The target is the response regulator rcp1, from Bacteria candidate phyla.

Target sequence (its residues take no prefix): MREDEIKTNPRILLVEDNPAESRLIREIFKGFDPGCIIVSAKDGVEATDILLRDKDTNFDIIILDLNLPRKSGLEVLSEIKKDTPASGIPVVVLSTSDSETDIKRSYELSANCYITKPAGLDSLIDAVRGIDNFWLVLSKRMH

Starting antibody Fv (heavy chain H:, light chain L:, each numbered sequentially): VH: EVQLVQSGAEVKKPGASVKVSCKASGYTFTNYEIYWVRQAPGQGLEWIGEIEPFNGKTNFNEKFKSRATLTVDTSTSTAYLELSSLRSEDTAVYYCARGFLFDYWGQGTLVTVSS VL: DIQMTQSPSSLSASVGDRVTITCKASQNVRYFVAWFQQKPGKAPKGLIRSASTLESGVPSRFSGSGSGTDFTLTISSLQPEDFATYYCQQQYNDPLTFGQGTKVEIK

Structure prediction before any mutation:
Amino acid sequence: MREDEIKTNPRILLVEDNPAESRLIREIFKGFDPGCIIVSAKDGVEATDILLRDKDTNFDIIILDLNLPRKSGLEVLSEIKKDTPASGIPVVVLSTSDSETDIKRSYELSANCYITKPAGLDSLIDAVRGIDNFWLVLSKRMH
Amino acid sequence: EVQLVQSGAEVKKPGASVKVSCKASGYTFTNYEIYWVRQAPGQGLEWIGEIEPFNGKTNFNEKFKSRATLTVDTSTSTAYLELSSLRSEDTAVYYCARGFLFDYWGQGTLVTVSS
Amino acid sequence: DIQMTQSPSSLSASVGDRVTITCKASQNVRYFVAWFQQKPGKAPKGLIRSASTLESGVPSRFSGSGSGTDFTLTISSLQPEDFATYYCQQQYNDPLTFGQGTKVEIK
Repeated sequence: MREDEIKTNPRILLVEDNPAESRLIREIFKGFDPGCIIVSAKDGVEATDILLRDKDTNFDIIILDLNLPRKSGLEVLSEIKKDTPASGIPVVVLSTSDSETDIKRSYELSANCYITKPAGLDSLIDAVRGIDNFWLVLSKRMH
Repeated sequence: EVQLVQSGAEVKKPGASVKVSCKASGYTFTNYEIYWVRQAPGQGLEWIGEIEPFNGKTNFNEKFKSRATLTVDTSTSTAYLELSSLRSEDTAVYYCARGFLFDYWGQGTLVTVSS
Repeated sequence: DIQMTQSPSSLSASVGDRVTITCKASQNVRYFVAWFQQKPGKAPKGLIRSASTLESGVPSRFSGSGSGTDFTLTISSLQPEDFATYYCQQQYNDPLTFGQGTKVEIK
């Protein structure tokens, strides 16, 4: 695995308001990529503060829940995918919503992927494994 | 090998404050939360709160929120719990633990509050 | 606050016995339950996370099961080093809360 060490550790923005889900998703990512850096935002305002106000855009992916307090995930997506430095960061929506409206609107707002959050632990691990493998291992990262 | 090494035992009077340190080694300090838990003599475990070292964000058990302060010093990889307005019921062993899993714990710091 | 109620509060068992400890949450916590072992004078040690996932380095005789409100820690063949107090913990909602503990004593 020495050749993996040439590339930088993945840096992930996780936008999730539920503390249990946030801790679990971070834990699963750490299981696949122990060196990954995960920055958490607990609501939509915190996410846009990080990306737009503080201009911290050095992320390889954004994992975005739609059901967020203060500013919804769709509002976050709309704001960051405008002509901003954050617009180039891949956004993976990971949401309990399976509604056609939310899925369609997310893609219209330039989400890169929409995954309905699985109810069970094993399925969630599989979903996070898929995100990790495609976006952080197979895909060429900007950083 | 991950290690969390805590400061030594403290004896305090009611109304005083105590500051317990937790020095981390063997991993990237900013990648993991630090949780604080206490255990009164002969009693079970009680969660005090947690801190994210990379941004200093804290989350508290409401029971402690008015009296507890969690901080980190990333340059020394050290987390701190400060508890003010101590009462005799605050006598306990105070533990730090690495977050997500509580997979690594400090050795504990006995804080004794007596008049 | 979510209460975690362990059963039994203590038990005596012999080396080689199958030991079962249960933990009941006062509300649905899905799979967000961990189990810890604590020996006298020592810090707790993580055994099980997410109801059933064994922590690294934990012997395979330990297993966890359950979801929702009812959870079980099982030691399939008790060893002398398993003499300890065991705690469950819910991680679903803040404050994180522990069960009152189950003391496992050797006969």

All structures and changes in binding here are computed, not measured.

## Candidate 1

Does combining H:F54L, H:L101V and L:F32S compromise recognition of the target?

Prediction: Yes, severely, and no reliable pose emerges. In the parent, here the starting design, H:Phe54 in CDR-H2 rests on Val39, L:Phe32 in CDR-L1 covers Ala20 and Leu24, and H:Leu101 in CDR-H3 makes no lasting contact. Removing two rings probably costs hydrophobic contact, but no mutation is isolated.

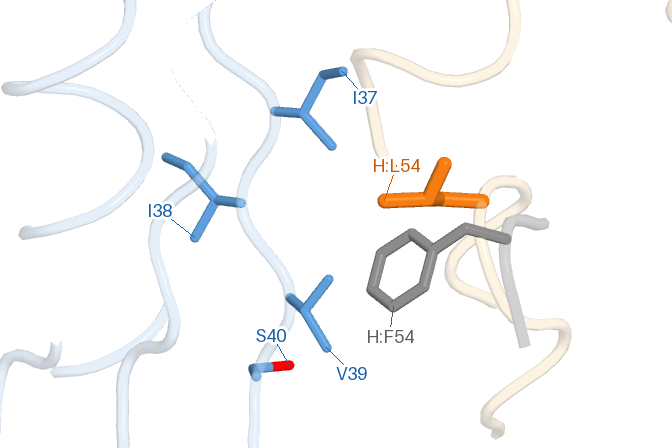
H:F54L near target residues Ile37 to Ser40, with the old side chain gray, the new one orange and the target blue. Dashes in these pictures mark polar contacts in a single prediction; the discussion ignores those that don't recur across predictions.

## Candidate 2

Does L:Y31R leave binding unchanged?

Prediction: No, binding drops sharply. L:Tyr31 in CDR-L1 lies against Leu24, Gly120 and Leu121, whereas the arginine variant cannot be placed with confidence. A flexible, charged side chain probably suits this nonpolar patch poorly.

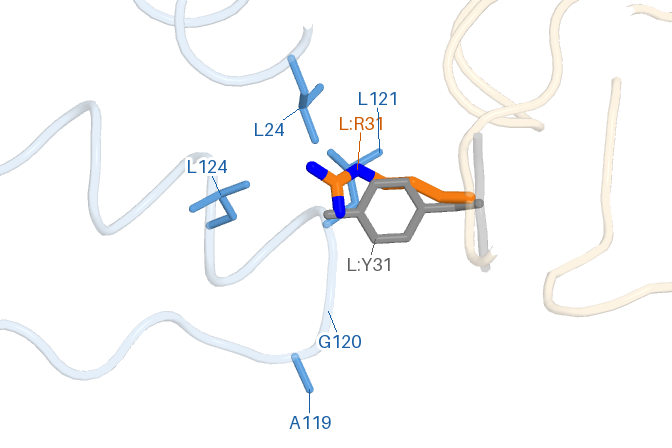
L:Y31R laid onto the parent's pose, near Leu24, Gly120 and Leu121.

## Candidate 3

Is binding preserved in the variant with H:Y32Q, H:E50D and H:N59Q?

Prediction: No, it is reduced. H:Glu50 in CDR-H2 forms a salt bridge with Arg23, which the shorter aspartate misses. H:Tyr32 in CDR-H1 and H:Asn59 in CDR-H2 only graze the target, as do their replacements. Nearby, H:Phe54 leaves Val39 and H:Lys57 loses its bridge to Glu46. These losses may outweigh new packing elsewhere.

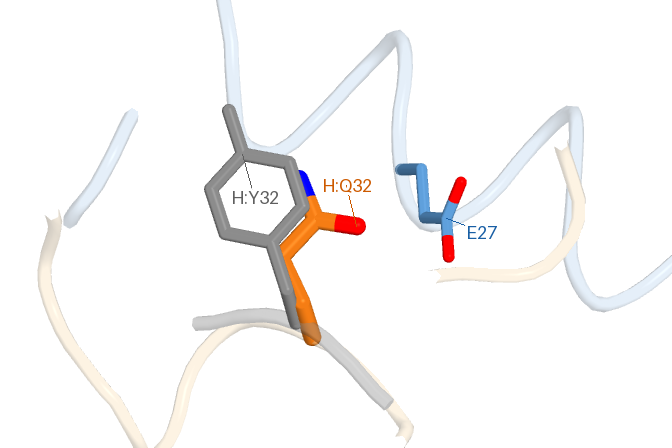
H:Y32Q near Glu27, with the old binder laid onto the new pose.

## Candidate 4

How would H:Y32L, H:L101K and L:Y92W change engagement with the target?

Prediction: They strengthen it greatly, making this the new parent. In CDR-L3, tryptophan packs against Asn18 and Ala20, which tyrosine only brushed. H:Lys101 reaches Glu27, plausibly helped by their opposite charges, while H:Leu32 makes no stable contact. H:Phe100 in CDR-H3 now lies on Arg23 and Leu24. The credit belongs to the three mutations as a set.

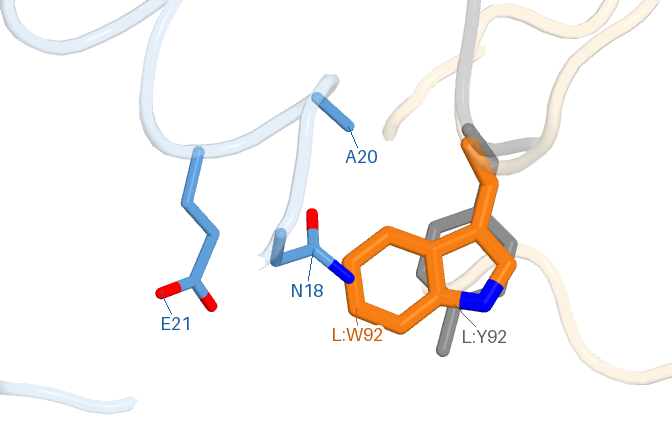
L:Y92W beside Asn18, Ala20 and Glu21.

## Candidate 5

If you tried H:L32Y, H:E50D and H:F100Y, what outcome would you anticipate?

Prediction: A decline. H:Asp50 keeps the Arg23 bridge this time, H:Tyr100 adds Glu27 to its contacts, and H:Tyr32 skims Lys30. However, H:Asn31 loses a hydrogen bond to the Pro34 backbone and L:Ser50 leaves Leu121. The mutated residues' own contacts do not explain the decline.

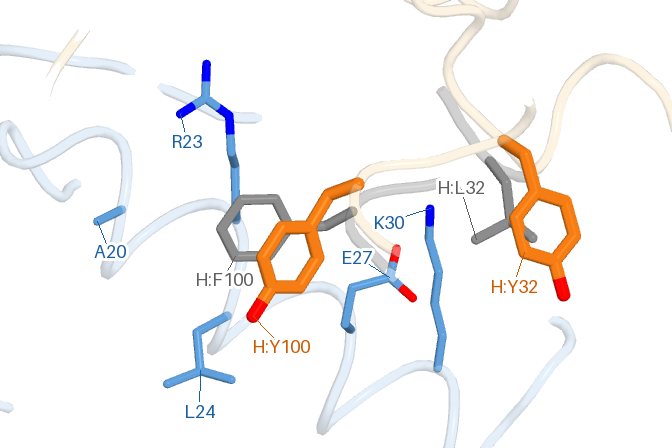
H:F100Y and H:L32Y with Arg23, Leu24, Glu27 and Lys30.

## Candidate 6

Does L:F32W weaken or strengthen association with the target?

Prediction: It weakens it greatly, leaving no dependable pose. L:Phe32 sits against Ala20 and Leu24 on a target helix, where there may be too little room for tryptophan's double ring.

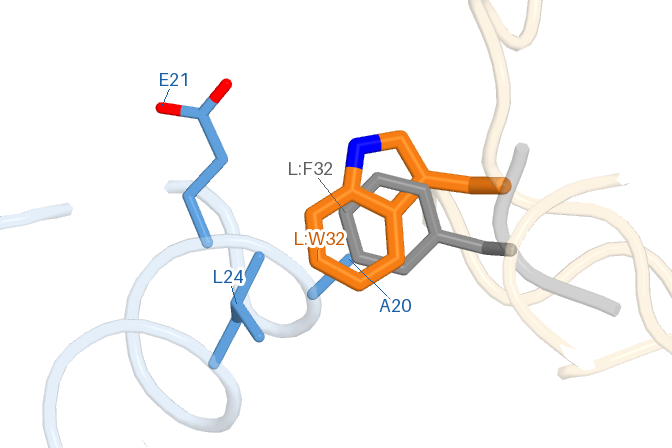
L:F32W beside Ala20, Glu21 and Leu24.

## Candidate 7

Does combining H:K101Y, L:Y31H and L:D94Y compromise recognition?

Prediction: Yes, badly, and the pose becomes uncertain. All three replaced residues touch the target: H:Lys101 at Glu27, L:Tyr31 at the Leu24 patch, and L:Asp94 in CDR-L3 through a salt bridge to Arg23. Losing two complementary charges could matter, although the effects cannot be separated.

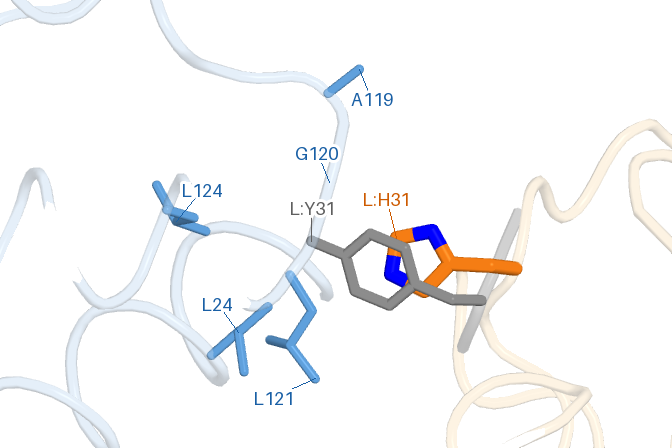
L:Y31H near Leu24, Gly120 and Leu121.

## Candidate 8

Do H:N31H, H:G99A and L:Y31Q leave binding unchanged?

Prediction: No, it falls steeply, with no credible pose. H:Asn31 in CDR-H1 hydrogen-bonds with Lys30 and Pro34 in the parent. H:Gly99 has no steady contact, though alanine might constrain CDR-H3. Glutamine also deprives the Leu24 patch of its aromatic partner. Any of these could contribute.

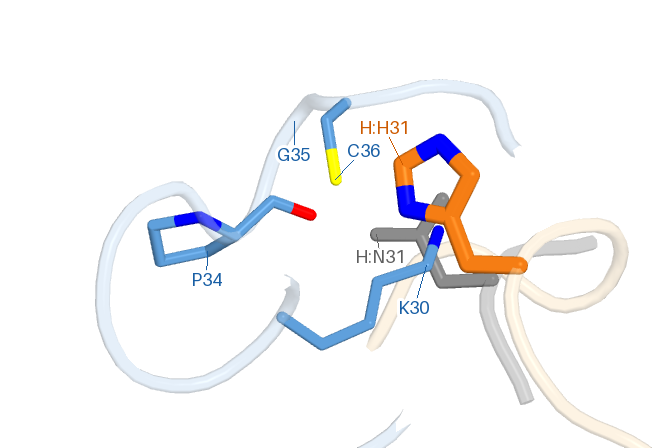
H:N31H laid onto the parent's pose, near Lys30 and Pro34.

## Candidate 9

Is binding preserved with H:E33L, L:Y31H and L:D94Y?

Prediction: No, it is greatly reduced, and the binder finds no convincing position. H:Glu33 in CDR-H1 pairs with Arg26, as L:Asp94 does with Arg23. Neutral replacements cannot form either salt bridge, which probably compounds the loss of L:Tyr31.

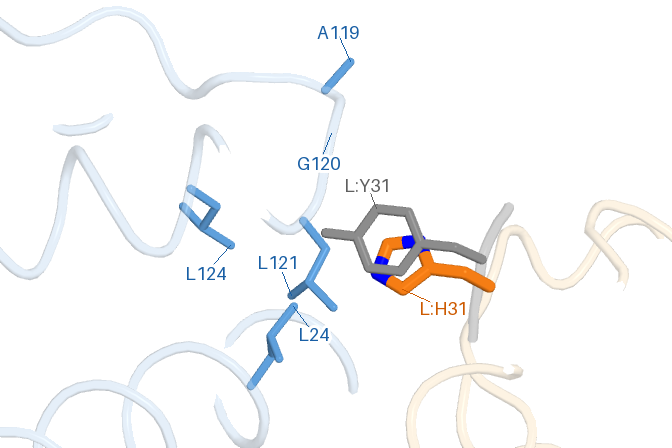
L:Y31H with Leu24 and target residues Ala119 to Leu121.

## Candidate 10

How would L:L96I change engagement?

Prediction: It weakens engagement. Leucine and isoleucine at this CDR-L3 position both make only glancing contact with Arg23. Elsewhere, L:Asp94 gains Pro19 while L:Ser50 loses Leu121. Branching nearer the backbone may nudge the loop, but the contacts offer no clear cause.

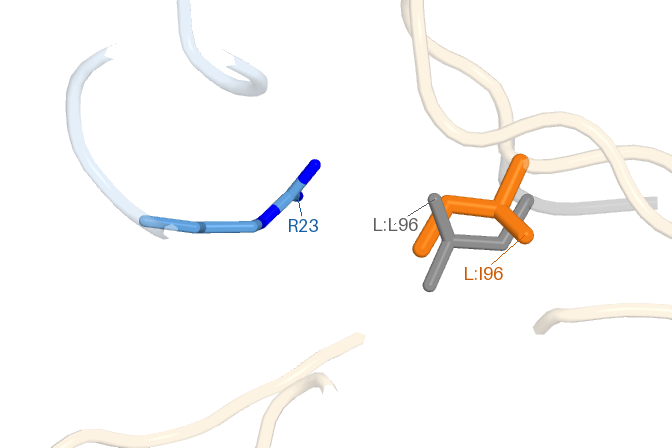
L:L96I beside Arg23.

## Candidate 11

What would you anticipate from H:E50D, L:Y31R and L:D94L?

Prediction: A large decline, without a trustworthy pose. Of the two acids bridging to Arg23, one is shortened and the other removed. L:Y31R is already very damaging alone, so this says little about either acid.

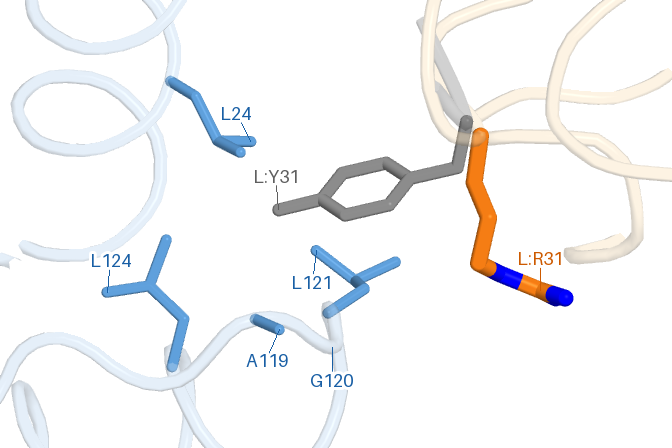
L:Y31R laid onto the parent's pose, beside Leu24 and Leu121.

## Candidate 12

Do H:Y35D, H:F100D and L:W92Y weaken or strengthen the association?

Prediction: They weaken it substantially, and the pose shifts. H:Asp35 loses the hydrogen bond that tyrosine made to Arg23. H:Asp100 bridges to Arg23, but gives up Leu24 and sits near the like-charged Glu27. L:Tyr92 keeps Asn18 and trades Ala20 for Glu21. The bridges from H:Glu33 and H:Glu50 both disappear, so extra acids here seem to disturb the existing network.

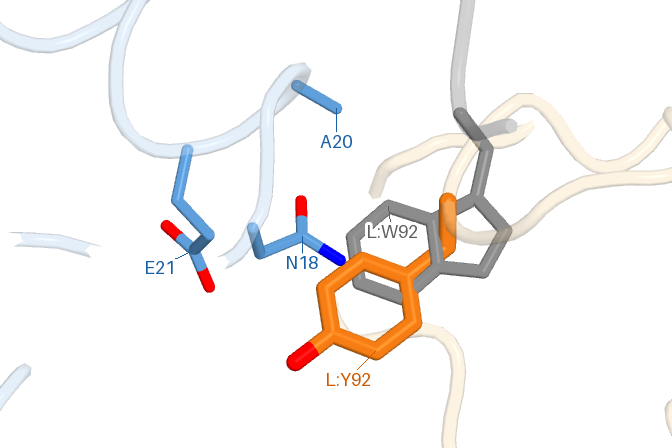
L:W92Y beside Asn18, Ala20 and Glu21.

## Candidate 13

Does H:L32W compromise recognition?

Prediction: No, recognition is essentially unaffected, and the parent stays. Neither leucine nor tryptophan holds a contact with the target, which probably explains why this CDR-H1 position tolerates the bulk.

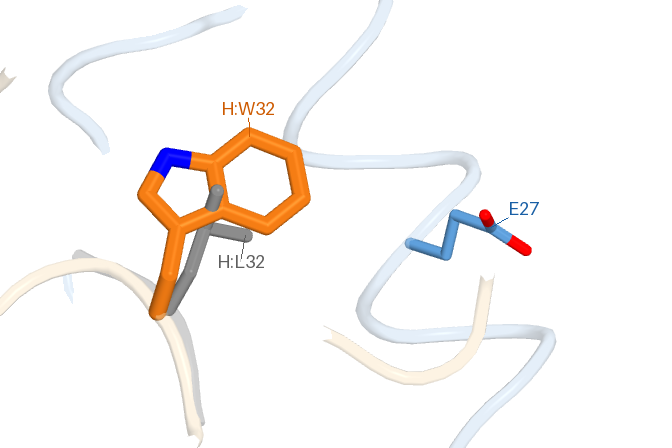
H:L32W with Glu27.

## Candidate 14

Does L:Y31H alone leave binding unchanged?

Prediction: No, binding goes down. Histidine merely brushes Ala119, giving up tyrosine's packing on Leu24, Gly120 and Leu121. Its neighbor L:Arg30 loses both a salt bridge to Glu21 and a hydrogen bond to Ala119. The smaller, more polar ring seems unable to cover the patch.

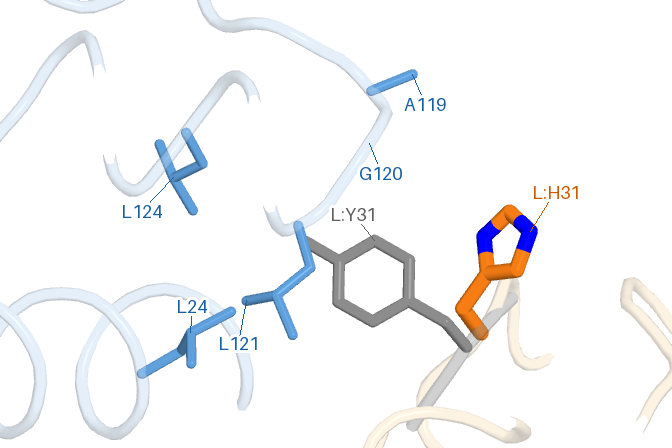
L:Y31H near Leu24, Ala119, Gly120 and Leu121.

## Candidate 15

Is binding preserved with H:Y35E, L:Y31T and L:F32Y?

Prediction: No, it is much reduced. H:Glu35 fails to replace tyrosine's hydrogen bond to Arg23, L:Thr31 only grazes Ala119, and L:Arg30 again loses Glu21. L:Tyr32 keeps Ala20 and Leu24 and adds Glu21, so the other two mutations are the likelier causes.

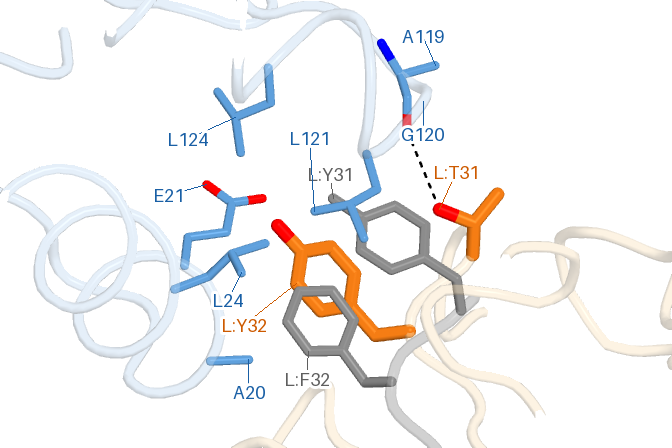
L:F32Y and L:Y31T with Ala20, Glu21, Leu24 and Ala119.

## Candidate 16

How would L:S50G change engagement?

Prediction: It strengthens engagement, and this becomes the parent. Serine in CDR-L2 packs against Leu121, which glycine hardly reaches. Yet L:Tyr31 gains Ala119, H:Phe100 gains Ala20, and H:Lys101 adds a backbone hydrogen bond with Glu27. Removing the side chain may let the binder settle better, despite losing the H:Lys57 bridge to Glu46 and the L:Arg30 bond to Ala119.

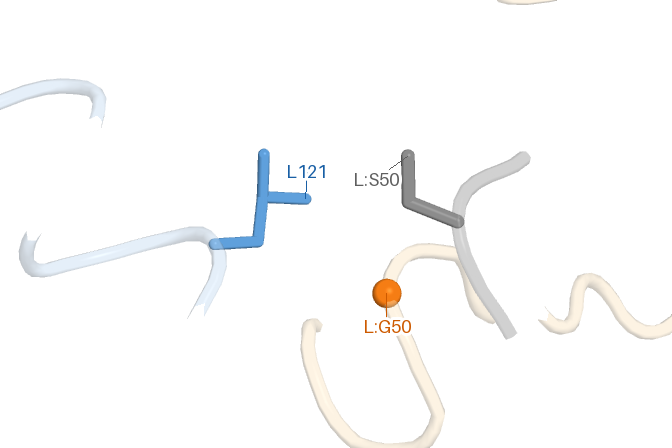
L:S50G beside Leu121.

## Candidate 17

What would you anticipate from H:F54H, L:Y31R and L:R49Q?

Prediction: A steep decline. H:His54 swaps packing on Ile37 for a hydrogen bond to the Ile38 backbone. L:Arg31 loses tyrosine's contacts, and L:Gln49, in the framework, loses arginine's salt bridge to Glu27 and packing on Leu121. The light chain's hold around Leu121 largely disappears, though L:Y31R alone might account for the decline.

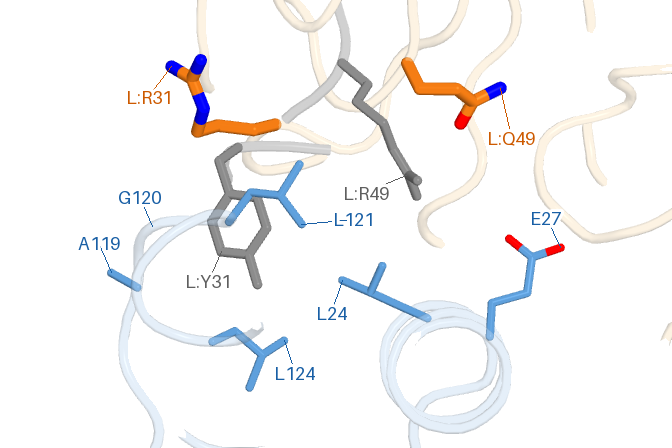
L:Y31R and L:R49Q with Leu24, Glu27 and Leu121.

## What the predictions favor

The best design is candidate 16, which carries H:Y32L, H:L101K, L:S50G and L:Y92W and is predicted to bind far better than the start.

Final sequence: VH: EVQLVQSGAEVKKPGASVKVSCKASGYTFTNLEIYWVRQAPGQGLEWIGEIEPFNGKTNFNEKFKSRATLTVDTSTSTAYLELSSLRSEDTAVYYCARGFKFDYWGQGTLVTVSS VL: DIQMTQSPSSLSASVGDRVTITCKASQNVRYFVAWFQQKPGKAPKGLIRGASTLESGVPSRFSGSGSGTDFTLTISSLQPEDFATYYCQQQWNDPLTFGQGTKVEIK

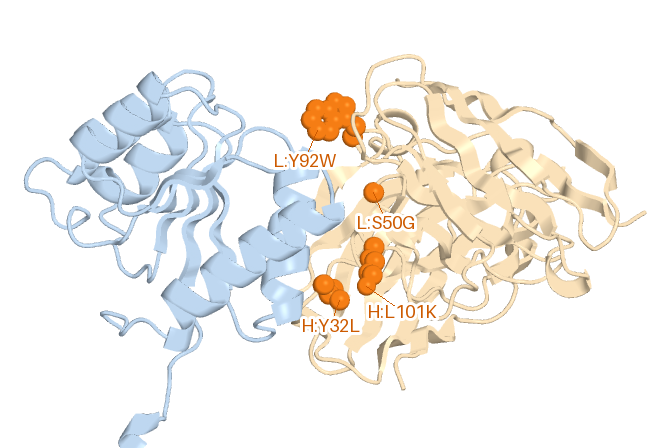
The final complex, with the target pale blue, the binder pale orange and the mutated side chains as orange spheres.

The predictions favor aromatic cover for the nonpolar surface around Ala20, Leu24 and Leu121. The clearest evidence is for L:Tyr31, where histidine or arginine alone does harm, and L:Phe32, where tryptophan appears too large. H:Phe100 shares this surface, while L:Trp92 covers Asn18 and Ala20, and H:Phe54 rests on Ile37. Beside Leu121, glycine is preferred to serine at L:50.

Around this core, the modelled interface matches the target's charges. H:Glu50 and L:Asp94 pair with Arg23, supported by a hydrogen bond from H:Tyr35, and H:Glu33 pairs with Arg26. L:Arg30 meets Glu21, while L:Arg49 and H:Lys101 meet Glu27. These pairings are less firmly established, since none is tested alone.

The predictions argue against replacing L:Tyr31, enlarging L:Phe32 to tryptophan or swapping L:Leu96 for isoleucine. More tentatively, they discourage removing the acids that face Arg23 and Arg26, or adding new ones at H:35 and H:100.